# Redesigning an antibody interface against RelA

The target is a segment of RelA from Bacteria candidate phyla, a bifunctional enzyme that makes and breaks down the stress signal (p)ppGpp. The site is mostly helical and mixes hydrophobic side chains with charges of both signs.

Target sequence: MGKDLRVIFVKLADRIHNLQTLHYHPEANKREKIALETMKIYVPIAKRLGLYQYQVALENACFKILYPEEFERII

Starting antibody Fv: VH: EVKLVESGGGLVKLGGSLKLSCAASGFTFSNYAMSWVRQTPEKRLELVAAISSDGSSTYYPDTVKGLFTISRDNAKNTLYLQMSRLKSEDTALYYCTRDTISRYPIYIMDYWGQGTSVTVSS VL: DIVLTQSTSSLSASLGDRVTITCRASQDIRIFLSWYQQRPDGTVKLLIYYADTLESGVPSRFSGSGSGTDYSLTITNLEQEDIATYFCQQMRPRSPPTFGGGTKLEIK

Predicted structure:
């Protein structure tokens, strides 16, 4: 029971880290695929668990990749 | 349970003004981008405004730009749509919608209210 | 603006049937497409986003597919509660979001 929650937290944190470093290195189509996976799988998990800080971090990283012109206008 | 309740619709004269409200509950309102979507008598759906979670960024299609103003009061968990110089084309059912992600609209509306009706007459 | 065409405006089917509703975009929308259900009482629900991702709480008999300009929503094991109008909506980055004209599903 508690082990499953710790695994989820580790997976969310690892995904956030990967997205934060992804911006600088991989091919554009790989960045988009990972961002879409995050939006489809990881963001809903963070929402259901009420983990707002994780949710926002995941969404912001994905927004930068999927909506780059919109992101630059906000910055 | 996420709930969005629109109000403020009604009959308004051509050229008049009307302000719609949407009361939000069941989620942290200040975390989410919001939109207004209208359905015409012909049953066509159209986005008419969107707003970021903190209210700092807004979007309007050209059809209503300069005529409609979206705003929010995060302390009252309420979304607004101020409509001005109303035309017959603005007759519609107006839905309050929540965007699936926080902060900025990406136009995946995961929750919709029941709508409030606006009729523009001469 | 990107025009979405749902070529079938009305569709009749029997309980238990498999139905497919199509949506075609005037430009490539790279899987940035959602499907909404509007019931006769006017309630609207998100069914599918990013072309094939099922929203939480939506029955698995709903599925989406497509890429580029051609998309479809499939309902298997049709039930009475599936009487509704189904709208596609695109949200491609850098483009104003737009909706299809809807497909009304009736049970005969």

All structures and changes in binding here come from computation, not measurement. Antibody residues are marked HC (heavy chain) or LC (light chain), and unmarked residues are the target's. Numbering runs sequentially along each chain. Each step is made on, and compared with, the best design so far, called the current lead.

## Step 1: LC Y50D and LC M91L

Problem: LC Y50, in CDR-L2, rests against L36, M39 and K40, while LC M91, in CDR-L3, grazes Y67. Are LC Y50D and LC M91L together deleterious to binding?

Solution: Yes, severely so in the prediction, and both are dropped. The variant cannot be placed reliably. Trading a ring for a charge beside L36 and M39 may be costly, though the replacements are not tested separately.

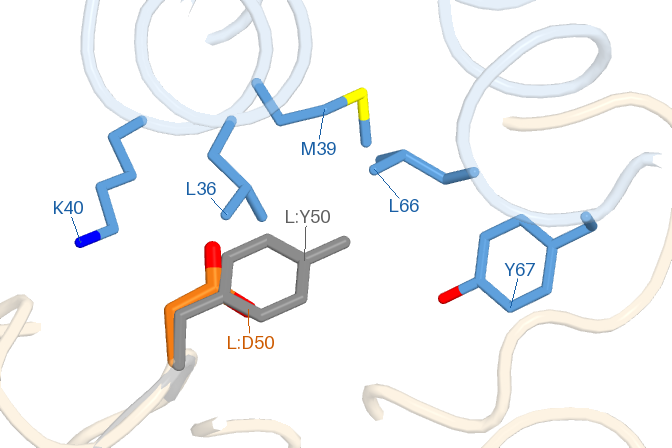
LC Y50D, laid onto the earlier pose near L36, M39 and K40, with the old side chain gray, the new one orange and target residues blue. Each close-up shows one of several predicted models, with close polar atoms joined by dashes; the text goes by what most predictions agree on, which may be fewer bonds.

## Step 2: HC I101K

Problem: HC I101, in CDR-H3, lies against E59. Might the HC I101K variant be expected to bind more poorly?

Solution: Yes, much poorer binding is expected, so isoleucine stays. No dependable pose emerges. Lysine could in principle pair with E59, but nearby M39 and F63 probably make this a poor place for a charge.

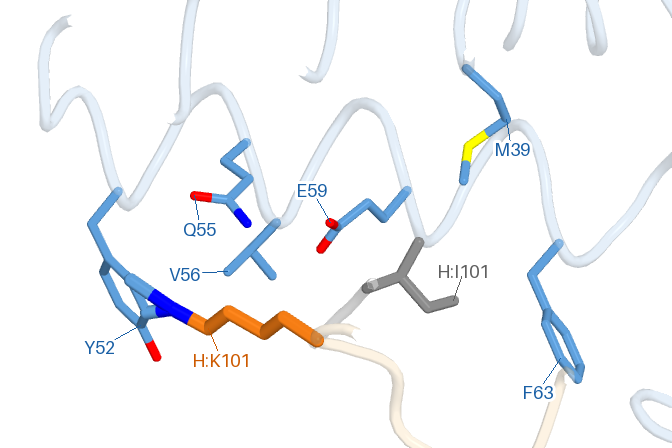
HC I101K with M39, E59 and F63.

## Step 3: HC I106L

Problem: HC I106, in CDR-H3, meets the rings of F63 and Y67. If the binder carried HC I106L, would binding get stronger?

Solution: No, it is predicted to weaken, and the lead stands. The pose is uncertain. Leucine is similarly hydrophobic but branches farther from the backbone, suggesting that shape matters here.

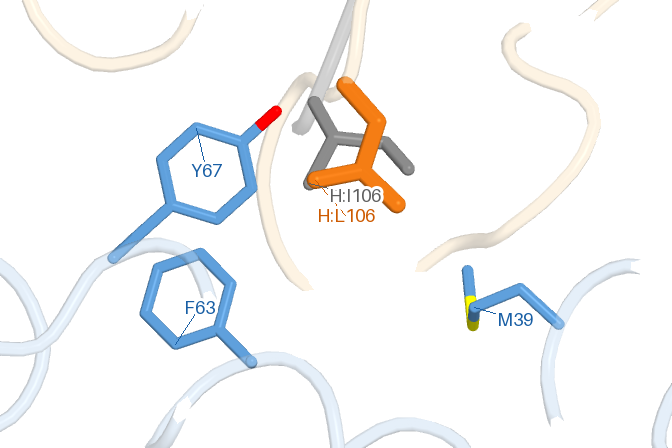
HC I106L with M39, F63 and Y67.

## Step 4: HC Y104W and LC I31R

Problem: HC Y104, in CDR-H3, covers F63 and I74, and LC I31, in CDR-L1, touches L36. Is combining HC Y104W with LC I31R deleterious?

Solution: Yes, computed binding falls sharply, and neither is kept. With no trustworthy pose, the cause is open: tryptophan may be too bulky, or arginine may suit the nonpolar L36 poorly.

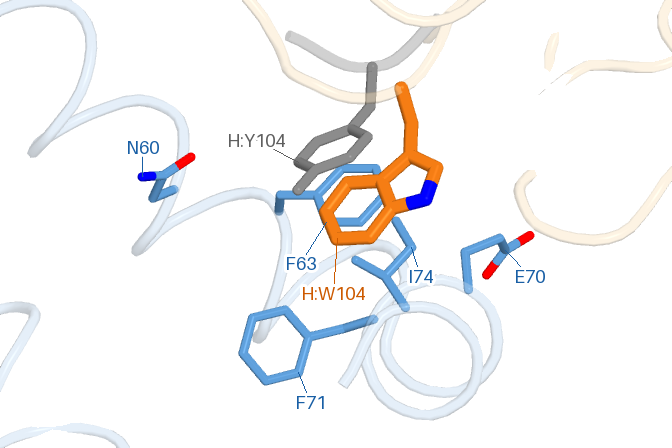
HC Y104W, laid onto the earlier pose near F63 and I74.

## Step 5: HC Y32H

Problem: HC Y32, in CDR-H1, only brushes Q55. Might HC Y32H be expected to bind more poorly?

Solution: Yes, poorer binding is expected, so tyrosine remains. Histidine makes no lasting target contact, and the backbone hydrogen bonds from HC T100 to K47 and HC S102 to E59 disappear. The cost may come indirectly, through a shift in CDR-H3.

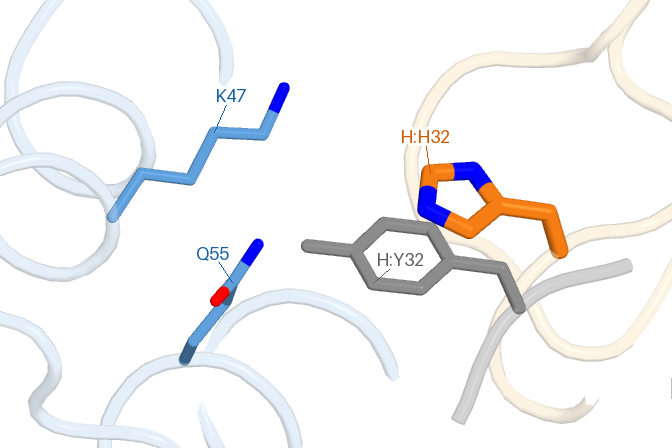
HC Y32H with K47 and Q55.

## Step 6: HC N31R and HC I101F

Problem: HC N31, in CDR-H1, lies against Y52 and hydrogen-bonds to it, while HC I101 touches E59. With HC N31R and HC I101F, would binding get stronger?

Solution: Yes, it is predicted to strengthen, and this variant becomes the current lead. Arginine still leans on Y52, without the hydrogen bond. Phenylalanine reaches M39 and F63 as well as E59. Filling that largely hydrophobic space plausibly helps, although the gain belongs to the pair.

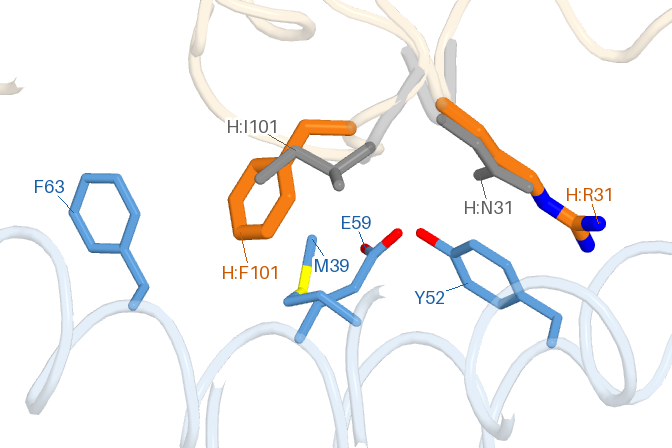
HC I101F and HC N31R with M39, Y52, E59 and F63.

## Step 7: LC Y50H

Problem: LC Y50 spans L36, M39 and K40. Is LC Y50H deleterious?

Solution: Yes, the prediction is unfavorable, and the lead is unchanged. Histidine keeps L36 and M39 but loses K40, and the salt bridge from LC D52 to K40 also goes. The larger tyrosine may help hold that lysine in place.

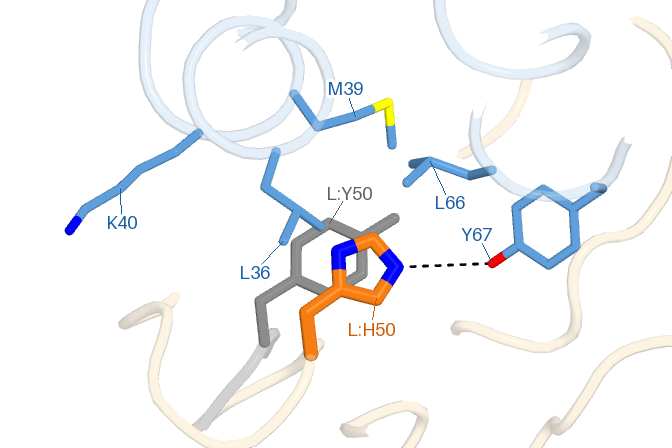
LC Y50H with L36, M39 and K40.

## Step 8: LC T53V

Problem: LC T53, in CDR-L2, sits against K40. Might LC T53V be expected to bind more poorly?

Solution: No; predicted binding is similar, and the replacement is not adopted. Valine has nearly the same shape and keeps the K40 contact, so the hydroxyl seems to add little.

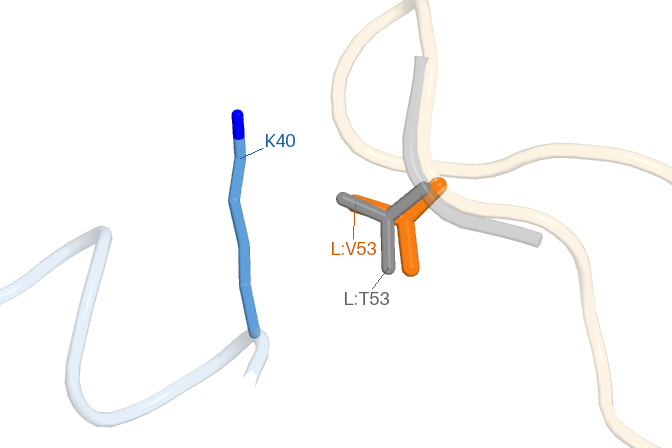
LC T53V beside K40.

## Step 9: HC D110E

Problem: HC D110, in CDR-H3, forms a salt bridge with K47. If the binder carried HC D110E, would binding get stronger?

Solution: Yes, modelled binding improves, and glutamate joins the lead. The salt bridge persists, and HC Y32 gains a hydrogen bond to Q55. The longer acid may reach K47 while letting neighboring loops settle more comfortably.

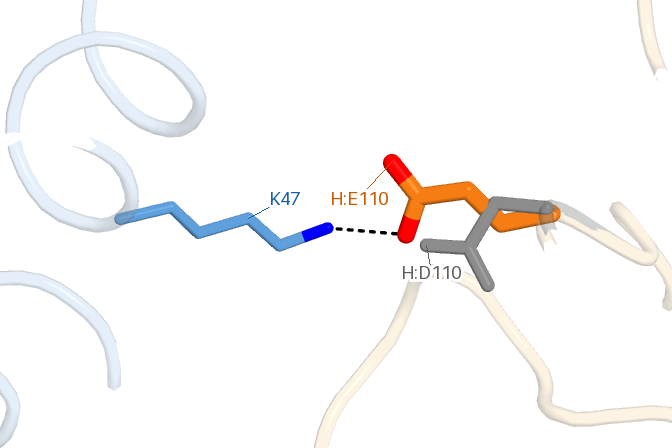
HC D110E beside K47.

## Step 10: LC R94Y

Problem: LC R94, in CDR-L3, lies along E69, forms a salt bridge with it and has a backbone hydrogen bond to E70. Is LC R94Y deleterious?

Solution: Yes, predicted binding drops, so arginine stays. Tyrosine exchanges those contacts for one with Y67, and the bond from HC Y32 to Q55 is lost. This acidic patch appears to prefer a positive partner.

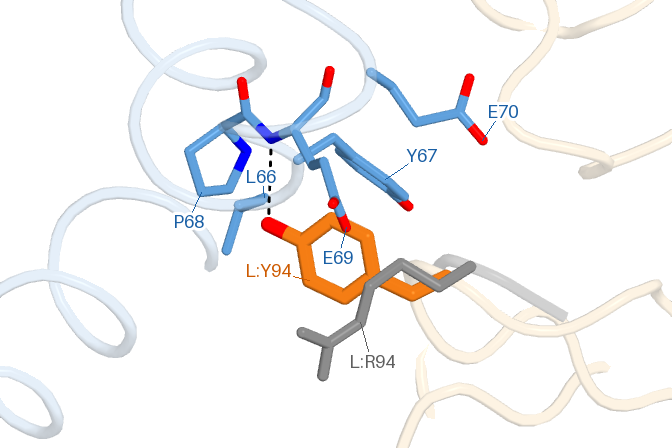
LC R94Y with Y67, E69 and E70.

## Step 11: LC P93T

Problem: LC P93, in CDR-L3, rests against Y67. Might LC P93T be expected to bind more poorly?

Solution: No; it is expected to bind better and becomes the current lead. Threonine keeps Y67 and also touches and hydrogen-bonds to E69. HC T58 gains a backbone hydrogen bond to R73 and LC F32 meets L66, while LC R94 loses its backbone bond to E70. Removing the rigid proline may let the loop reseat.

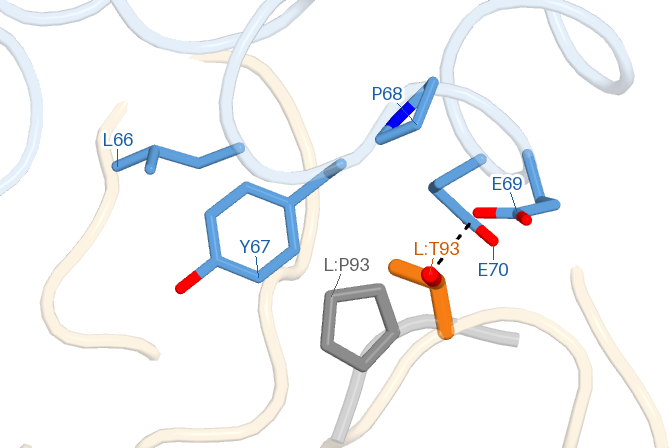
LC P93T with L66, Y67, E69 and E70.

## Step 12: HC T100V and LC Y50H

Problem: HC T100, in CDR-H3, hydrogen-bonds to K47 through backbone and side chain. LC Y50 touches L36, M39 and K40 and now hydrogen-bonds to Y67. With HC T100V and LC Y50H, would binding get stronger?

Solution: No, computed binding stays about the same, and neither is kept. Valine retains only the backbone bond. Histidine keeps its other partners, but its K40 contact and the LC D52 salt bridge vanish again. HC R103 trades a hydrogen bond to N60 for contact with V56, and HC Y107 bonds to E70. These gains may offset the cost seen in step 7, but the lead has also changed since then.

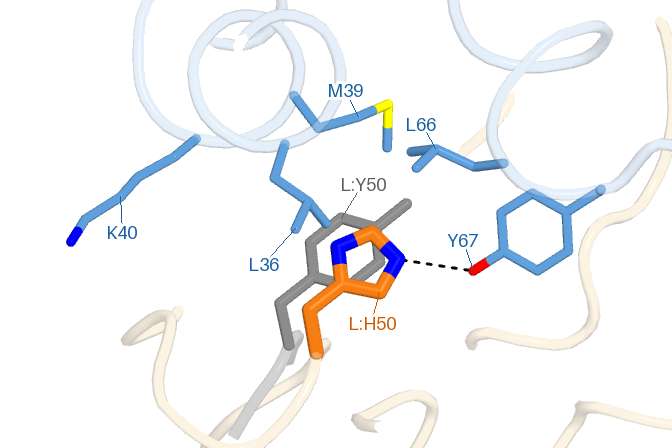
LC Y50H with L36, M39, K40 and Y67.

## Step 13: HC Y32N and LC T93M

Problem: HC Y32 hydrogen-bonds to Q55, while LC T93 touches Y67 and bonds to E69. Are HC Y32N and LC T93M together deleterious?

Solution: No, the pair is predicted to be neutral, and the lead stands. Asparagine has no steady target partner, and methionine lies against Y67 and E70. The contacts of HC R103 with N60 and LC F32 with L66 go, but HC R98 no longer sits close to the like-charged K47. The contacts do not clearly explain the even result.

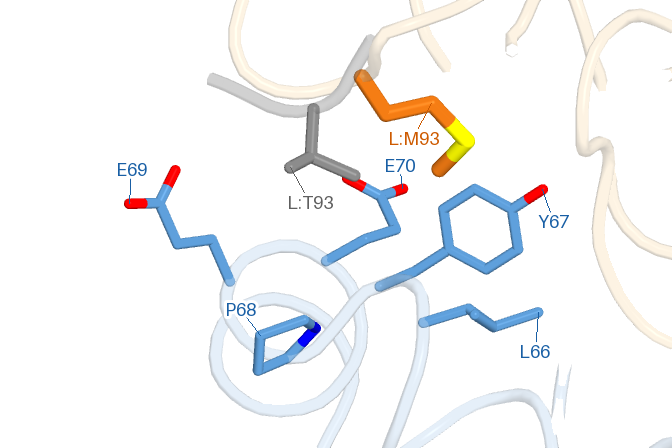
LC T93M with Y67, E69 and E70.

## Step 14: HC S102H and LC Y49W

Problem: HC S102, in CDR-H3, hydrogen-bonds to E59 through backbone and side chain, and framework residue LC Y49 skims M39 and P44. Might HC S102H with LC Y49W be expected to bind more poorly?

Solution: Yes, poorer binding is expected, and both are discarded. Histidine keeps the E59 bonds and adds V56 and N60, while tryptophan presses against M39, K40 and P44. Yet the hydrogen bonds from HC Y32 to Q55, HC T58 to R73 and HC R103 to N60 disappear. Extra bulk at either position may disturb the wider fit.

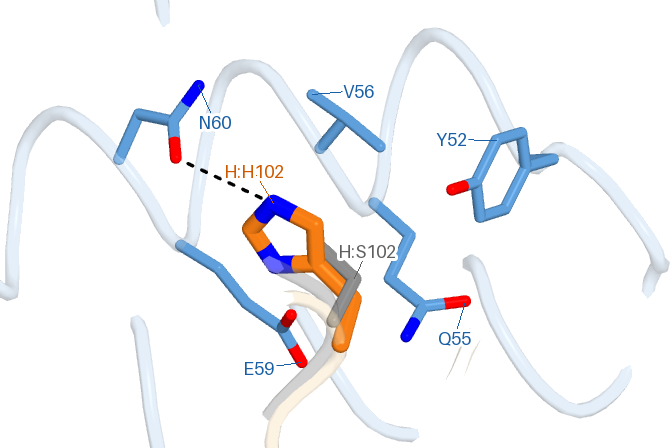
HC S102H with V56, E59 and N60.

## Step 15: HC T100D

Problem: HC T100 holds K47 through backbone and side-chain hydrogen bonds. If the binder carried HC T100D, would binding get stronger?

Solution: No, it is predicted to weaken instead, so threonine stays. Aspartate keeps the backbone bond and forms a salt bridge with K47, but HC T58 loses its bond to R73 and LC F32 loses L66. HC E110 already pairs with K47, so another acid may cost more in lost hydration than it returns.

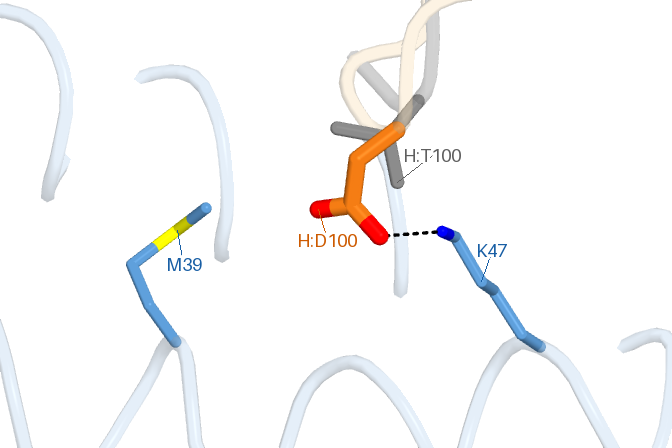
HC T100D with M39 and K47.

## Step 16: HC F101L and LC Y50D

Problem: HC F101 touches M39, E59 and F63, while LC Y50 covers L36, M39 and K40 and bonds to Y67. Is combining HC F101L with LC Y50D deleterious?

Solution: Yes, the predicted loss is large, and neither is kept. No reliable pose is found. Both replacements remove a ring from M39. LC Y50D also features in the large loss of step 1, which makes it a suspect, but it is never tested alone.

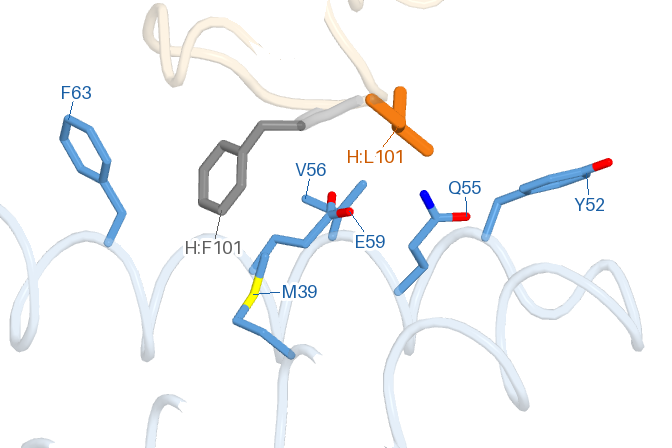
HC F101L with M39, E59 and F63.

## Step 17: HC F101G

Problem: HC F101 sits among M39, E59 and F63. Might HC F101G be expected to bind more poorly?

Solution: Yes, poorer binding is expected, and phenylalanine stays. Glycine scarcely reaches E59, and the bonds from HC Y32 to Q55 and HC R103 to N60 are lost. Removing the ring probably leaves a gap and loosens the loop.

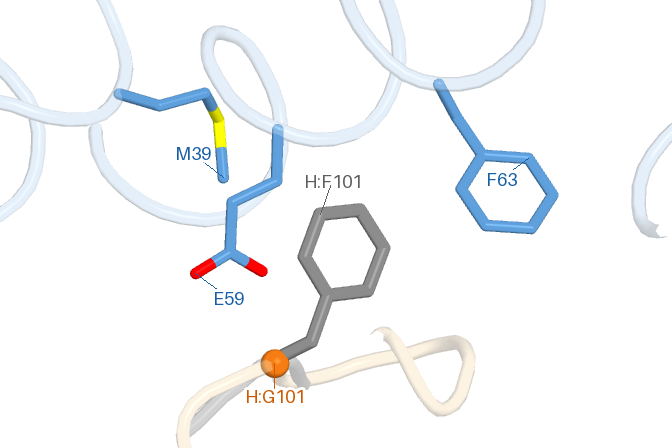
HC F101G with M39, E59 and F63.

## The resulting design

The best design is the lead from step 11, carrying HC N31R, HC I101F, HC D110E and LC P93T. It is predicted to bind far better than the starting antibody, and its interface is modelled with confidence.

Final sequence: VH: EVKLVESGGGLVKLGGSLKLSCAASGFTFSRYAMSWVRQTPEKRLELVAAISSDGSSTYYPDTVKGLFTISRDNAKNTLYLQMSRLKSEDTALYYCTRDTFSRYPIYIMEYWGQGTSVTVSS VL: DIVLTQSTSSLSASLGDRVTITCRASQDIRIFLSWYQQRPDGTVKLLIYYADTLESGVPSRFSGSGSGTDYSLTITNLEQEDIATYFCQQMRTRSPPTFGGGTKLEIK

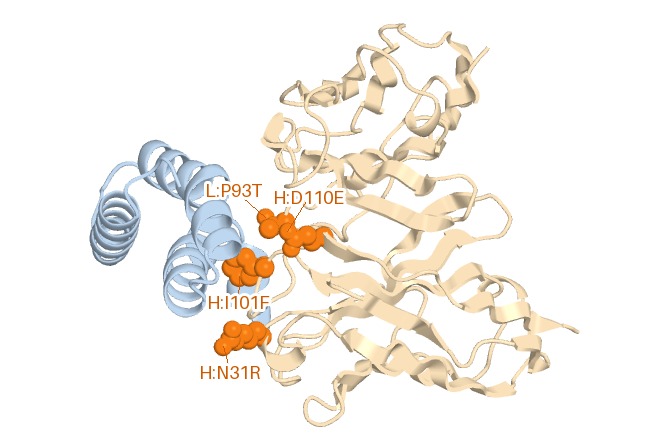
The whole final complex, with the target pale blue, the binder pale orange and side chains that differ from the start as orange spheres.

## What this target wants from a binder

The predictions favor well-fitted nonpolar cover for L36, M39, F63 and Y67: phenylalanine at HC 101, isoleucine at HC 106 and tyrosine at LC 50. HC Y104 and LC I31 extend that cover, though they are only tested together.

Around this core, the models favor complementary charges, with glutamate at HC 110 for K47 and arginine at LC 94 for E69. LC D52 and LC R30 add salt bridges to K40 and E32. Small hydroxyl-bearing residues at HC 100, HC 102 and LC 93 supply hydrogen bonds, and LC 53 accepts threonine or valine.

The predictions discourage lysine or glycine at HC 101, leucine at HC 106, histidine at HC 32 and a second acid for K47 at HC 100. Aspartate at LC 50 and extra bulk at HC 102, HC 104 or LC 49 are doubtful, on evidence from paired replacements only. A new local contact is favored only when the rest of the interface still fits.